# Mutating a minibinder against a cupin

The target is a cupin with this sequence: MSSDSDSDGDTGLDEYAAALADPGLEPGDGEVETAELVVTDDVLVKAFALGPGAELEAHDHPDSTNVFHVLEGTVTVVRGEDEEAIEAPGVVRHDRGVPHGARNETEETVIFTASLCPLPS

The starting binder has 73 residues: SLTLEEEAIKIFDWIVKLFPDIEDPKILKYLLFAGLISLGLYLIRKSGDIKKAKKAIDAVKKEFKDELKDVFR

Backbone model:
Amino acid sequence: MSSDSDSDGDTGLDEYAAALADPGLEPGDGEVETAELVVTDDVLVKAFALGPGAELEAHDHPDSTNVFHVLEGTVTVVRGEDEEAIEAPGVVRHDRGVPHGARNETEETVIFTASLCPLPS
Amino acid sequence: SLTLEEEAIKIFDWIVKLFPDIEDPKILKYLLFAGLISLGLYLIRKSGDIKKAKKAIDAVKKEFKDELKDVFR
Repeated sequence: MSSDSDSDGDTGLDEYAAALADPGLEPGDGEVETAELVVTDDVLVKAFALGPGAELEAHDHPDSTNVFHVLEGTVTVVRGEDEEAIEAPGVVRHDRGVPHGARNETEETVIFTASLCPLPS
Repeated sequence: SLTLEEEAIKIFDWIVKLFPDIEDPKILKYLLFAGLISLGLYLIRKSGDIKKAKKAIDAVKKEFKDELKDVFR
């Protein structure tokens, strides 16, 4: 085979394909499961799956921009004293120093990613 | 209704517009990369078809070539 297309590291396609091999997150009631999709010196992308009634305690990231991408279900995002329900597909941007957390107040699985840049220590 | 490719392009346009105030091109690059990864996973779970999801992502990469040029070098 003399004409195969080379997929080199410049495209990022191989790393992307690995992330697309869905880690099969299947949380039980009240459970949180996670998978690290991308971990580099510069960025973290981490998937979270929340079973019915699960919650993720609010944290802030004083040195990072944090973005939630809601992929499945409806997540209740907690930002300080405010709450907002966000249905997939959705996105919430949390600037530095803004506390953020998440709850699943539904009877279905909620899937979202958290993306942090720059990566916290 | 929208095809998977058309939906993916619509969602990524929304993601690109999320960061109008990010001036550091390095940070913007990584946030767009993270958005593309998240979109890919969304498409896989929505469609149940990894080949369709990859094809839709290829359409997004083509449509947003200028925005993504530094992501994939």

The site is a largely nonpolar face of the target's strands, bordered by a helix and charged loops. Binder helix 1 and the following loop lie against target V67, H69, P89, V91 and R93. Binder helix 2 runs from target C117, past target V38 and L71, to target D22 and E72. Helices 2 and 3 also meet Y16 and L20 of the target.

All structures and binding outcomes here are computational predictions, and none has been measured. Each design is made from, and compared with, the best one so far, called the template.

## Design 1: I15T/I27E

Computed binding goes up, and this design becomes the template. In helix 1, I15 only rests against target H69, whereas threonine hydrogen-bonds to it. In helix 2, E27 keeps the isoleucine's contact with target C117 and adds a hydrogen bond to target T65 and a salt bridge to target R96. Binder W14 loses target V91. Both mutations give polar target groups a partner, so either could explain the gain.

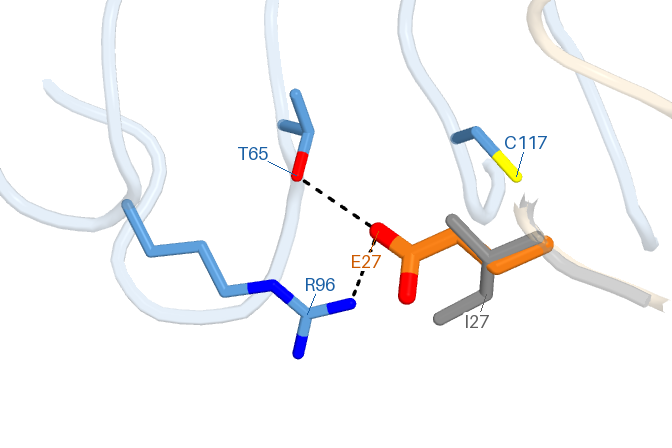
I27E beside target T65, R96 and C117, with the old side chain gray, the new one orange and target residues blue. Only one of the repeated predictions is pictured each time, with dashes for its possible hydrogen bonds; the description keeps to bonds found in a majority of the models.

## Design 2: Y30N/L41I

Predicted binding is about the same, so the template stays. N30 gives up the tyrosine's hydrogen bond to target D42 but still touches target V43 and C117. Farther along helix 2, I41 keeps target L71 and trades target D22 and P23 for target L20 and L37. The changes may be individually minor, or they may cancel.

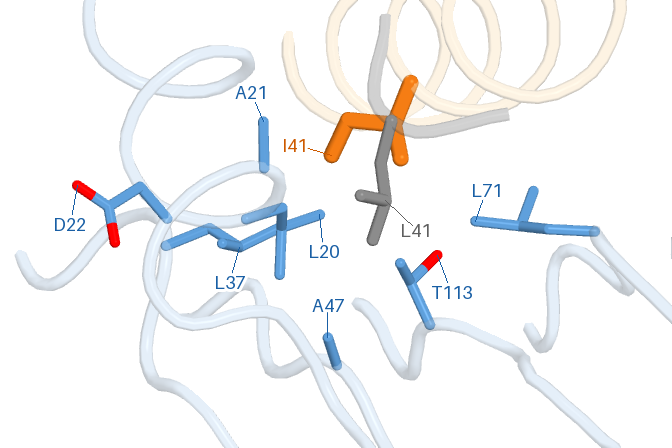
L41I among target L20, A21, D22, L37, A47, L71 and T113.

## Design 3: D21W/K26I

This pair is expected to hurt badly. In the template, loop residue D21 forms a salt bridge with target R93, and K26 in helix 2 forms one with target D42. Neither nonpolar replacement can do so. Binder L18 also loses its backbone hydrogen bond to target R93, and binder F19 its packing there, suggesting that the aspartate helps position this arginine.

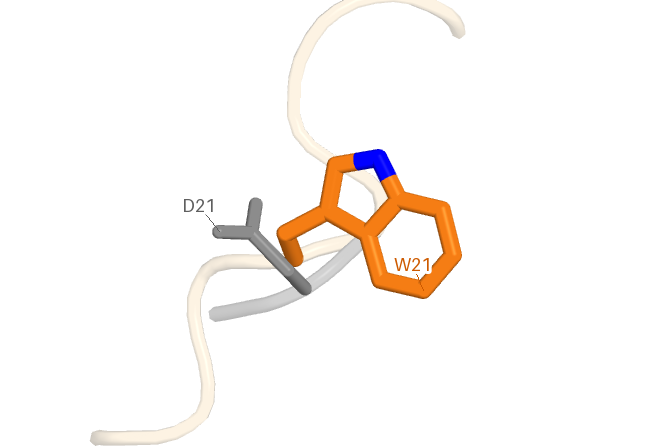
D21W, with the old binder laid onto the new pose and no target residue near enough to draw.

## Design 4: L36A/I37L

Computed binding hardly moves, and neither mutation is kept. Shortening L36 in helix 2 removes its contact with target Y16. The new leucine at binder position 37 still reaches that ring, while exchanging target L37 and V38 for target V45. This patch seems to accept some nonpolar repacking.

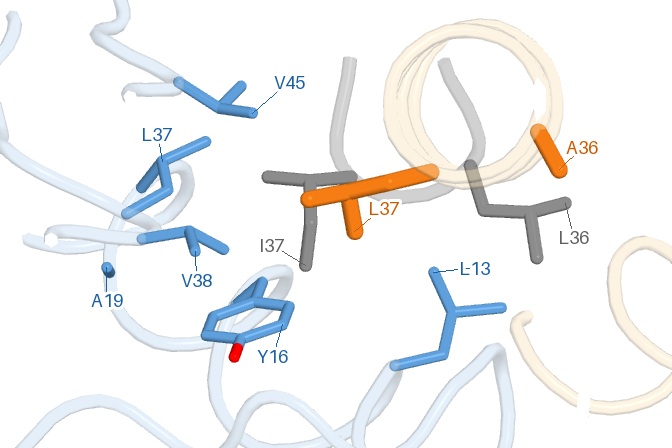
I37L and L36A near target L13, Y16, A19, L37, V38 and V45.

## Design 5: L18R/E27D/I57K

This is a much poorer predicted binder. L18 in helix 1 covers target V67, V91 and R93; arginine retains only target V91, hydrogen-bonding to its backbone. The shorter D27 keeps the salt bridge to target R96 but loses the hydrogen bond to target T65. In helix 3, K57 leaves target Y16 for a salt bridge with target D10. The new polar contacts apparently cannot repay these losses.

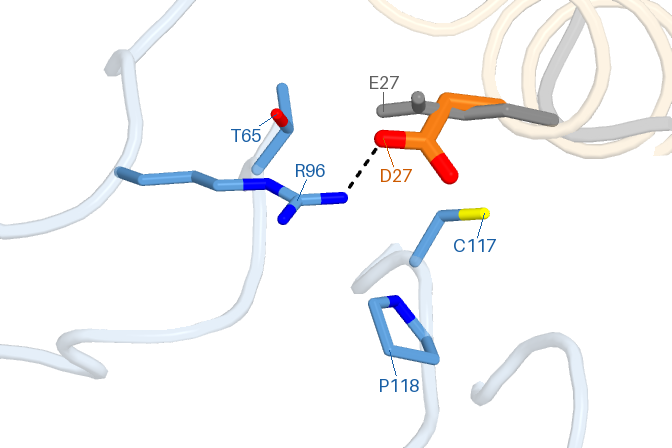
E27D with target T65, R96, C117 and P118.

## Design 6: L18S/I37V

Computed binding goes down. Serine at position 18 only grazes target V91 and R93, and the backbone hydrogen bond disappears. V37 preserves the isoleucine's partners and adds target V45, which makes the missing leucine the likelier cause.

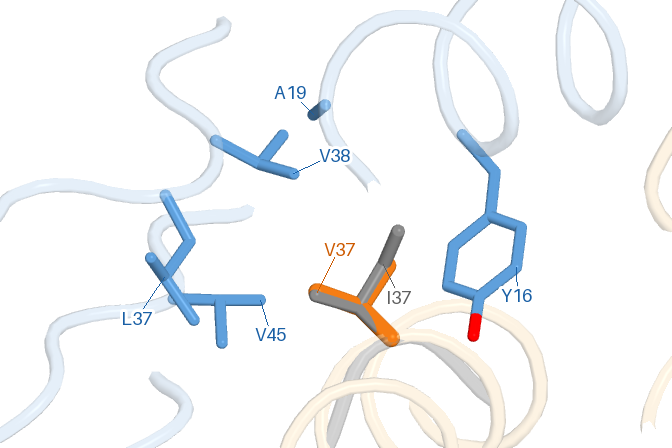
I37V against target Y16, A19, L37, V38 and V45.

## Design 7: F19Q/F33Y/I44Y

These mutations are expected to hurt. The ring of loop residue F19 lies against target V67 and R93, which glutamine scarcely reaches. In helix 2, Y33 keeps target V38, while Y44 shifts from target L20 and A21 to target A17. Lost nonpolar packing at position 19 or 44 is a plausible cost.

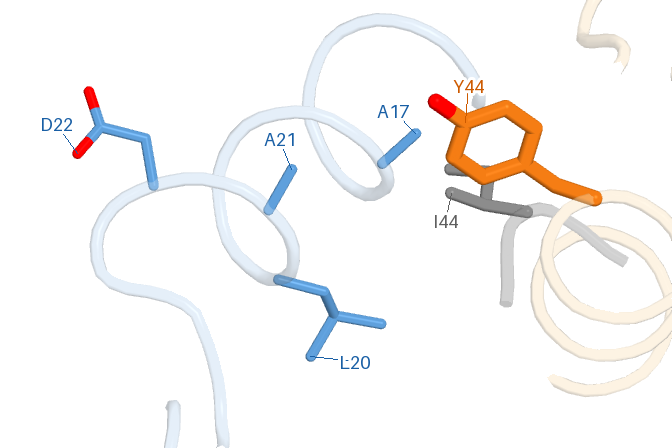
I44Y near target A17, L20, A21 and D22.

## Design 8: F33Y/A34T/F72H

The result is a poorer predicted binder. T34 in helix 2 settles against target V43, V45 and S115, which alanine only brushes. However, Y33 now loses target V38, and H72 in the binder's tail loses target Y16. Binder E27 also parts from target R96 and C117, so the damage may extend beyond the mutated positions.

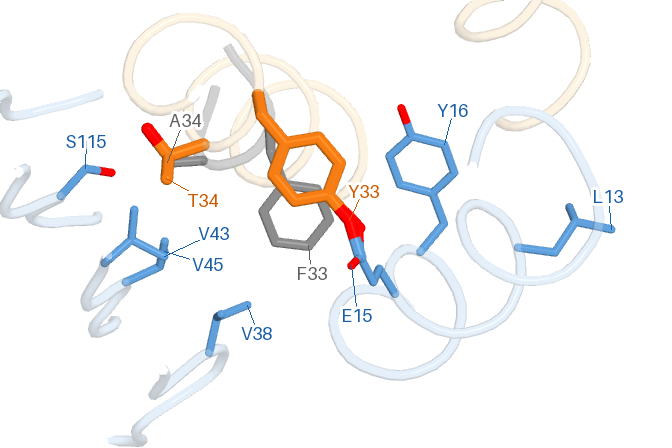
A34T and F33Y with target L13, E15, Y16, V38, V43, V45 and S115.

## Design 9: K26L/A34T/I37G

Computed binding falls. T34 makes the same added contacts, but L26 cannot form the salt bridge to target D42. G37, having no side chain, gives up the packing against target Y16, L37 and V38, and may also loosen helix 2.

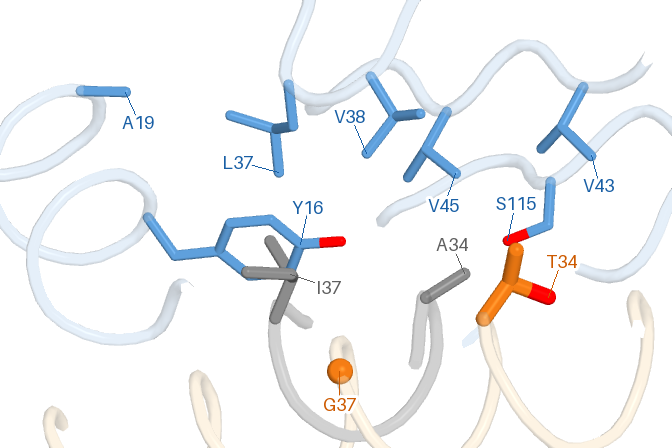
I37G and A34T near target Y16, A19, L37, V38, V43, V45 and S115.

## Design 10: Y30W/K54E

Predicted binding is essentially unchanged, and the template stands. W30 touches target D42 and V43, without the tyrosine's hydrogen bond or its contact with target C117. In helix 3, the charge reversal moves residue 54 from target L20 to target L13. As in design 2, the hydrogen bond from Y30 looks dispensable.

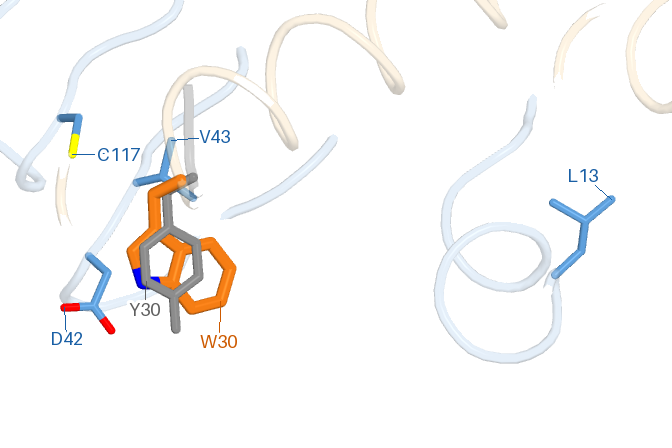
Y30W beside target L13, D42, V43 and C117.

## Design 11: F19W/L31I

Computed binding drops sharply. W19 keeps target V67 and R93 and adds target T65, which residue 31 in helix 2 loses on becoming isoleucine. Binder E27 also slips off target C117. These modest shifts do not explain so large a drop, though the bigger ring or the differently branched side chain may fit poorly.

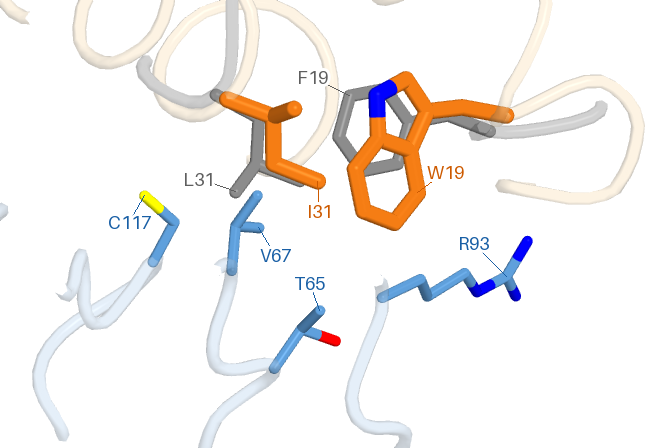
F19W and L31I with target T65, V67, R93 and C117.

## Design 12: E27K/L36V/Y42E

This combination is expected to hurt greatly. K27 still hydrogen-bonds to target T65, but its positive charge cannot pair with target R96. V36 loses target Y16, and E42 in helix 2 keeps target L71 without reaching target P89. Since design 4 tolerates the same loss at position 36, positions 27 and 42 are the stronger suspects.

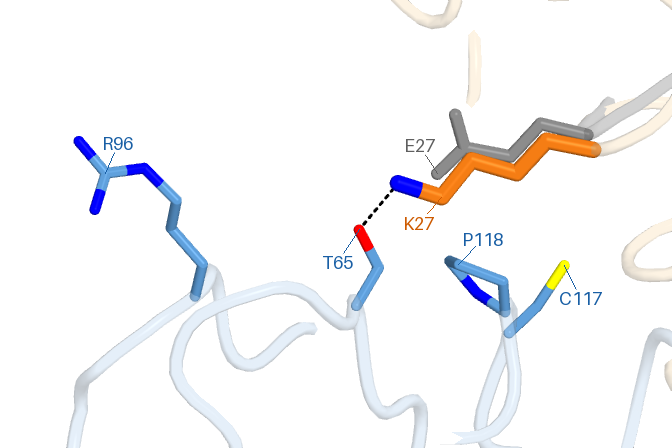
E27K near target T65, R96, C117 and P118.

## Design 13: L18Y/L36F

This is a far poorer predicted binder. Y18 leaves target V67, lies along target V91, V92 and R93, and hydrogen-bonds to the arginine's backbone. F36 swaps target Y16 for target L13. Binder W14 and Y42 both lose target P89, and binder F19 loses target R93, suggesting that the added bulk displaces other parts of the interface.

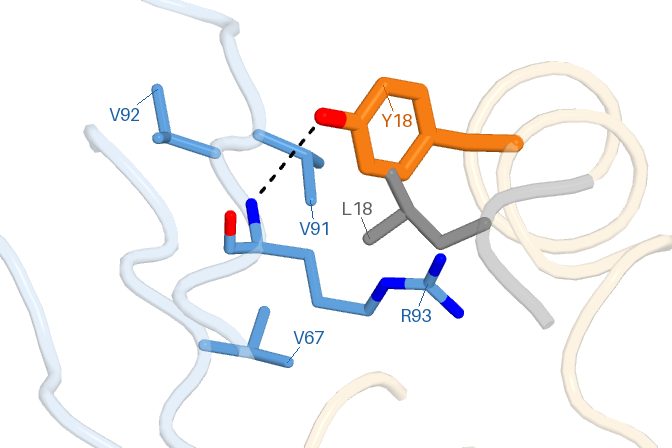
L18Y against target V67, V91, V92 and R93.

## Design 14: L18A/E27P

Computed binding goes down steeply. A18 retains the backbone hydrogen bond to target R93 but none of the leucine's packing. P27 loses the polar links to target T65 and R96, and proline may disturb helix 2. Side-chain contacts appear to matter here even when the backbone bond survives.

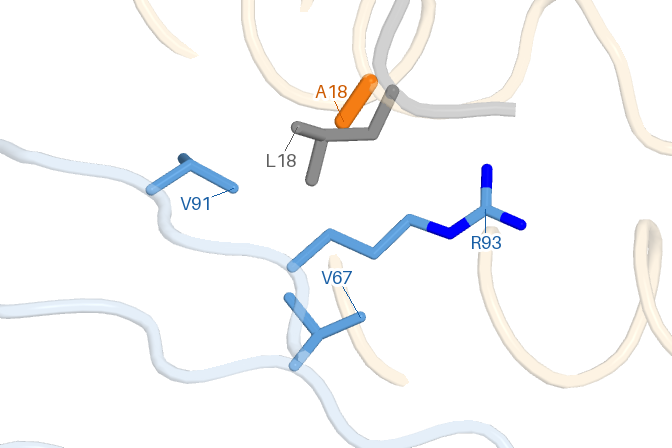
L18A with target V67, V91 and R93.

## Design 15: A34G/G35E/L41Y

These helix 2 mutations are expected to hurt severely. G34 remains only marginally in contact. E35 gains hydrogen bonds to target H69 and S115, while Y41 trades target D22 and P23 for target L20, L37 and A47. The contacts alone do not explain the result. Burying a glutamate where glycine leaves little room may cost more than its hydrogen bonds return.

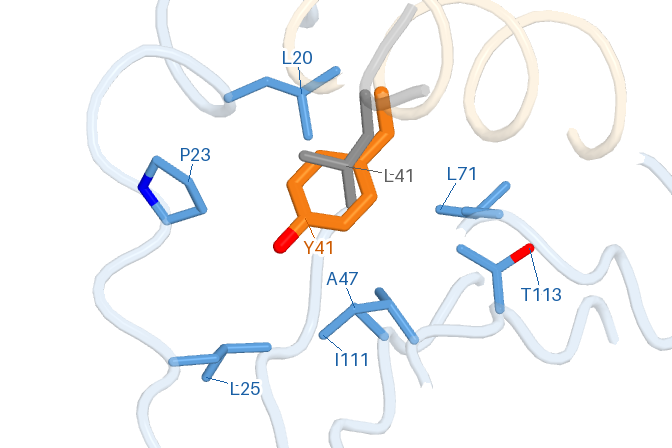
L41Y among target L20, P23, L25, A47, L71, I111 and T113.

## Design 16: P20F/L36N/R73F

Computed binding holds roughly level, so the template is retained. Neither new phenylalanine, in the loop at 20 or the tail at 73, finds a lasting target partner, and N36 loses target Y16. Binder L18 lets go of target V67, as it does in several poorer designs, so that loss alone probably does not explain them.

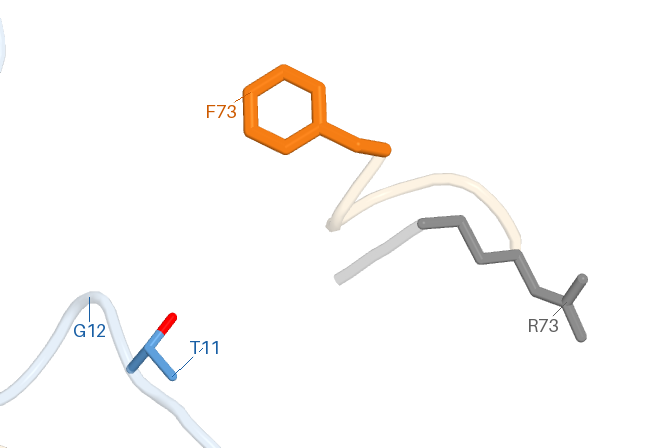
R73F near target T11 and G12.

## Design 17: D13G/Y30N/I37V

This is a better predicted binder and becomes the template. Position 13 in helix 1 has no stable target contact before or after. N30 again releases target D42, while V37 keeps the isoleucine's partners and adds target A19. Binder F19 gains target T65, and binder F72 gains target L13. Y30N and I37V bring no gain with their earlier companions, so a subtle resettling of this combination may be responsible; no single mutation can take the credit.

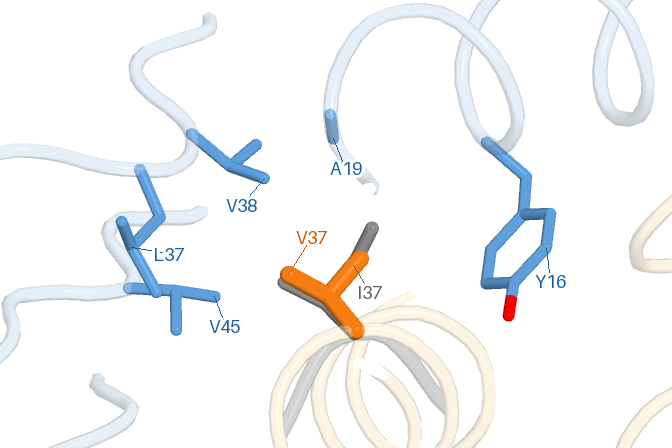
I37V among target Y16, A19, L37, V38 and V45.

## Design 18: L18F/E27R

Computed binding falls far below that of the new template. F18 keeps target V91 but loses target V67 and the backbone hydrogen bond to target R93. R27 still hydrogen-bonds to target T65, yet places a positive charge beside target R96, probably turning attraction into repulsion. Binder F19 also loses target T65 and R93.

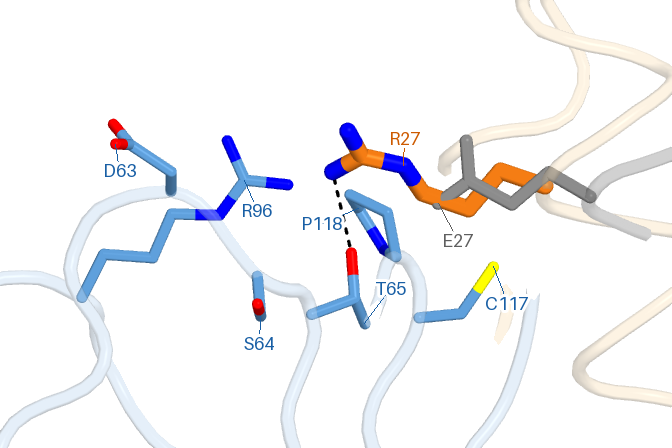
E27R with target D63, S64, T65, R96, C117 and P118.

## Design 19: E7D/L41W

This pair is expected to hurt. Either acid at position 7 in helix 1 only skims target P89. W41 leaves target D22, hydrogen-bonds to the backbone of target L20 and spreads over a patch including target L37, A47 and I111. Elsewhere, binder F19, E27 and N30 lose target T65, C117 and V43, respectively. The large ring may gain local contact by levering the far end of helix 2 away.

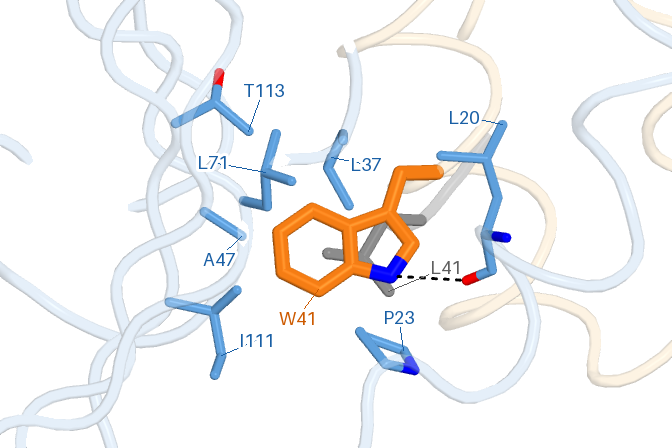
L41W among target L20, P23, L37, A47, L71, I111 and T113.

## The final design

Design 17 is the best overall, carrying D13G/I15T/E27 from the helix 1 and helix 2 changes above together with N30 and V37; relative to the start, it is D13G/I15T/I27E/Y30N/I37V. It is a far better predicted binder than the start, and its interface is modelled with confidence.

Its sequence is: SLTLEEEAIKIFGWTVKLFPDIEDPKELKNLLFAGLVSLGLYLIRKSGDIKKAKKAIDAVKKEFKDELKDVFR

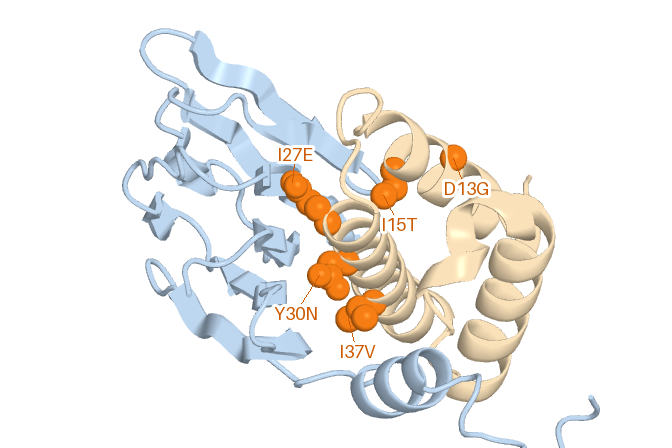
The final complex, with the target pale blue, the binder pale orange and side chains that differ from the start as orange spheres.

## What this target wants from a binder

The predictions favor a close-fitting nonpolar interface with matched charges around it, although mutations made in groups leave each position's role an inference. Glutamate suits binder position 27, where it reaches both target T65 and R96, and threonine at 15 offers target H69 a hydrogen bond. The best design also keeps the salt bridges from binder D21 to target R93 and from binder K26 to target D42. Binder R45 pairs with target D22 and E72, and binder S38 hydrogen-bonds to target T113, but neither position is tested.

For packing, the predictions favor leucine at binder position 18: every design with a smaller, charged or aromatic replacement fares worse. They also favor retaining binder F19, L31, F33 and Y42, with moderately sized aliphatic side chains at 37 and 41. Binder positions 30 and 36 appear more forgiving.

The changes to avoid, by these predictions, are a positive charge beside target R96, nonpolar replacements for salt-bridging residues, an acid at binder position 35 and large rings at binder positions 18 or 41. Added contacts seem to offer little when they unsettle the rest of the interface.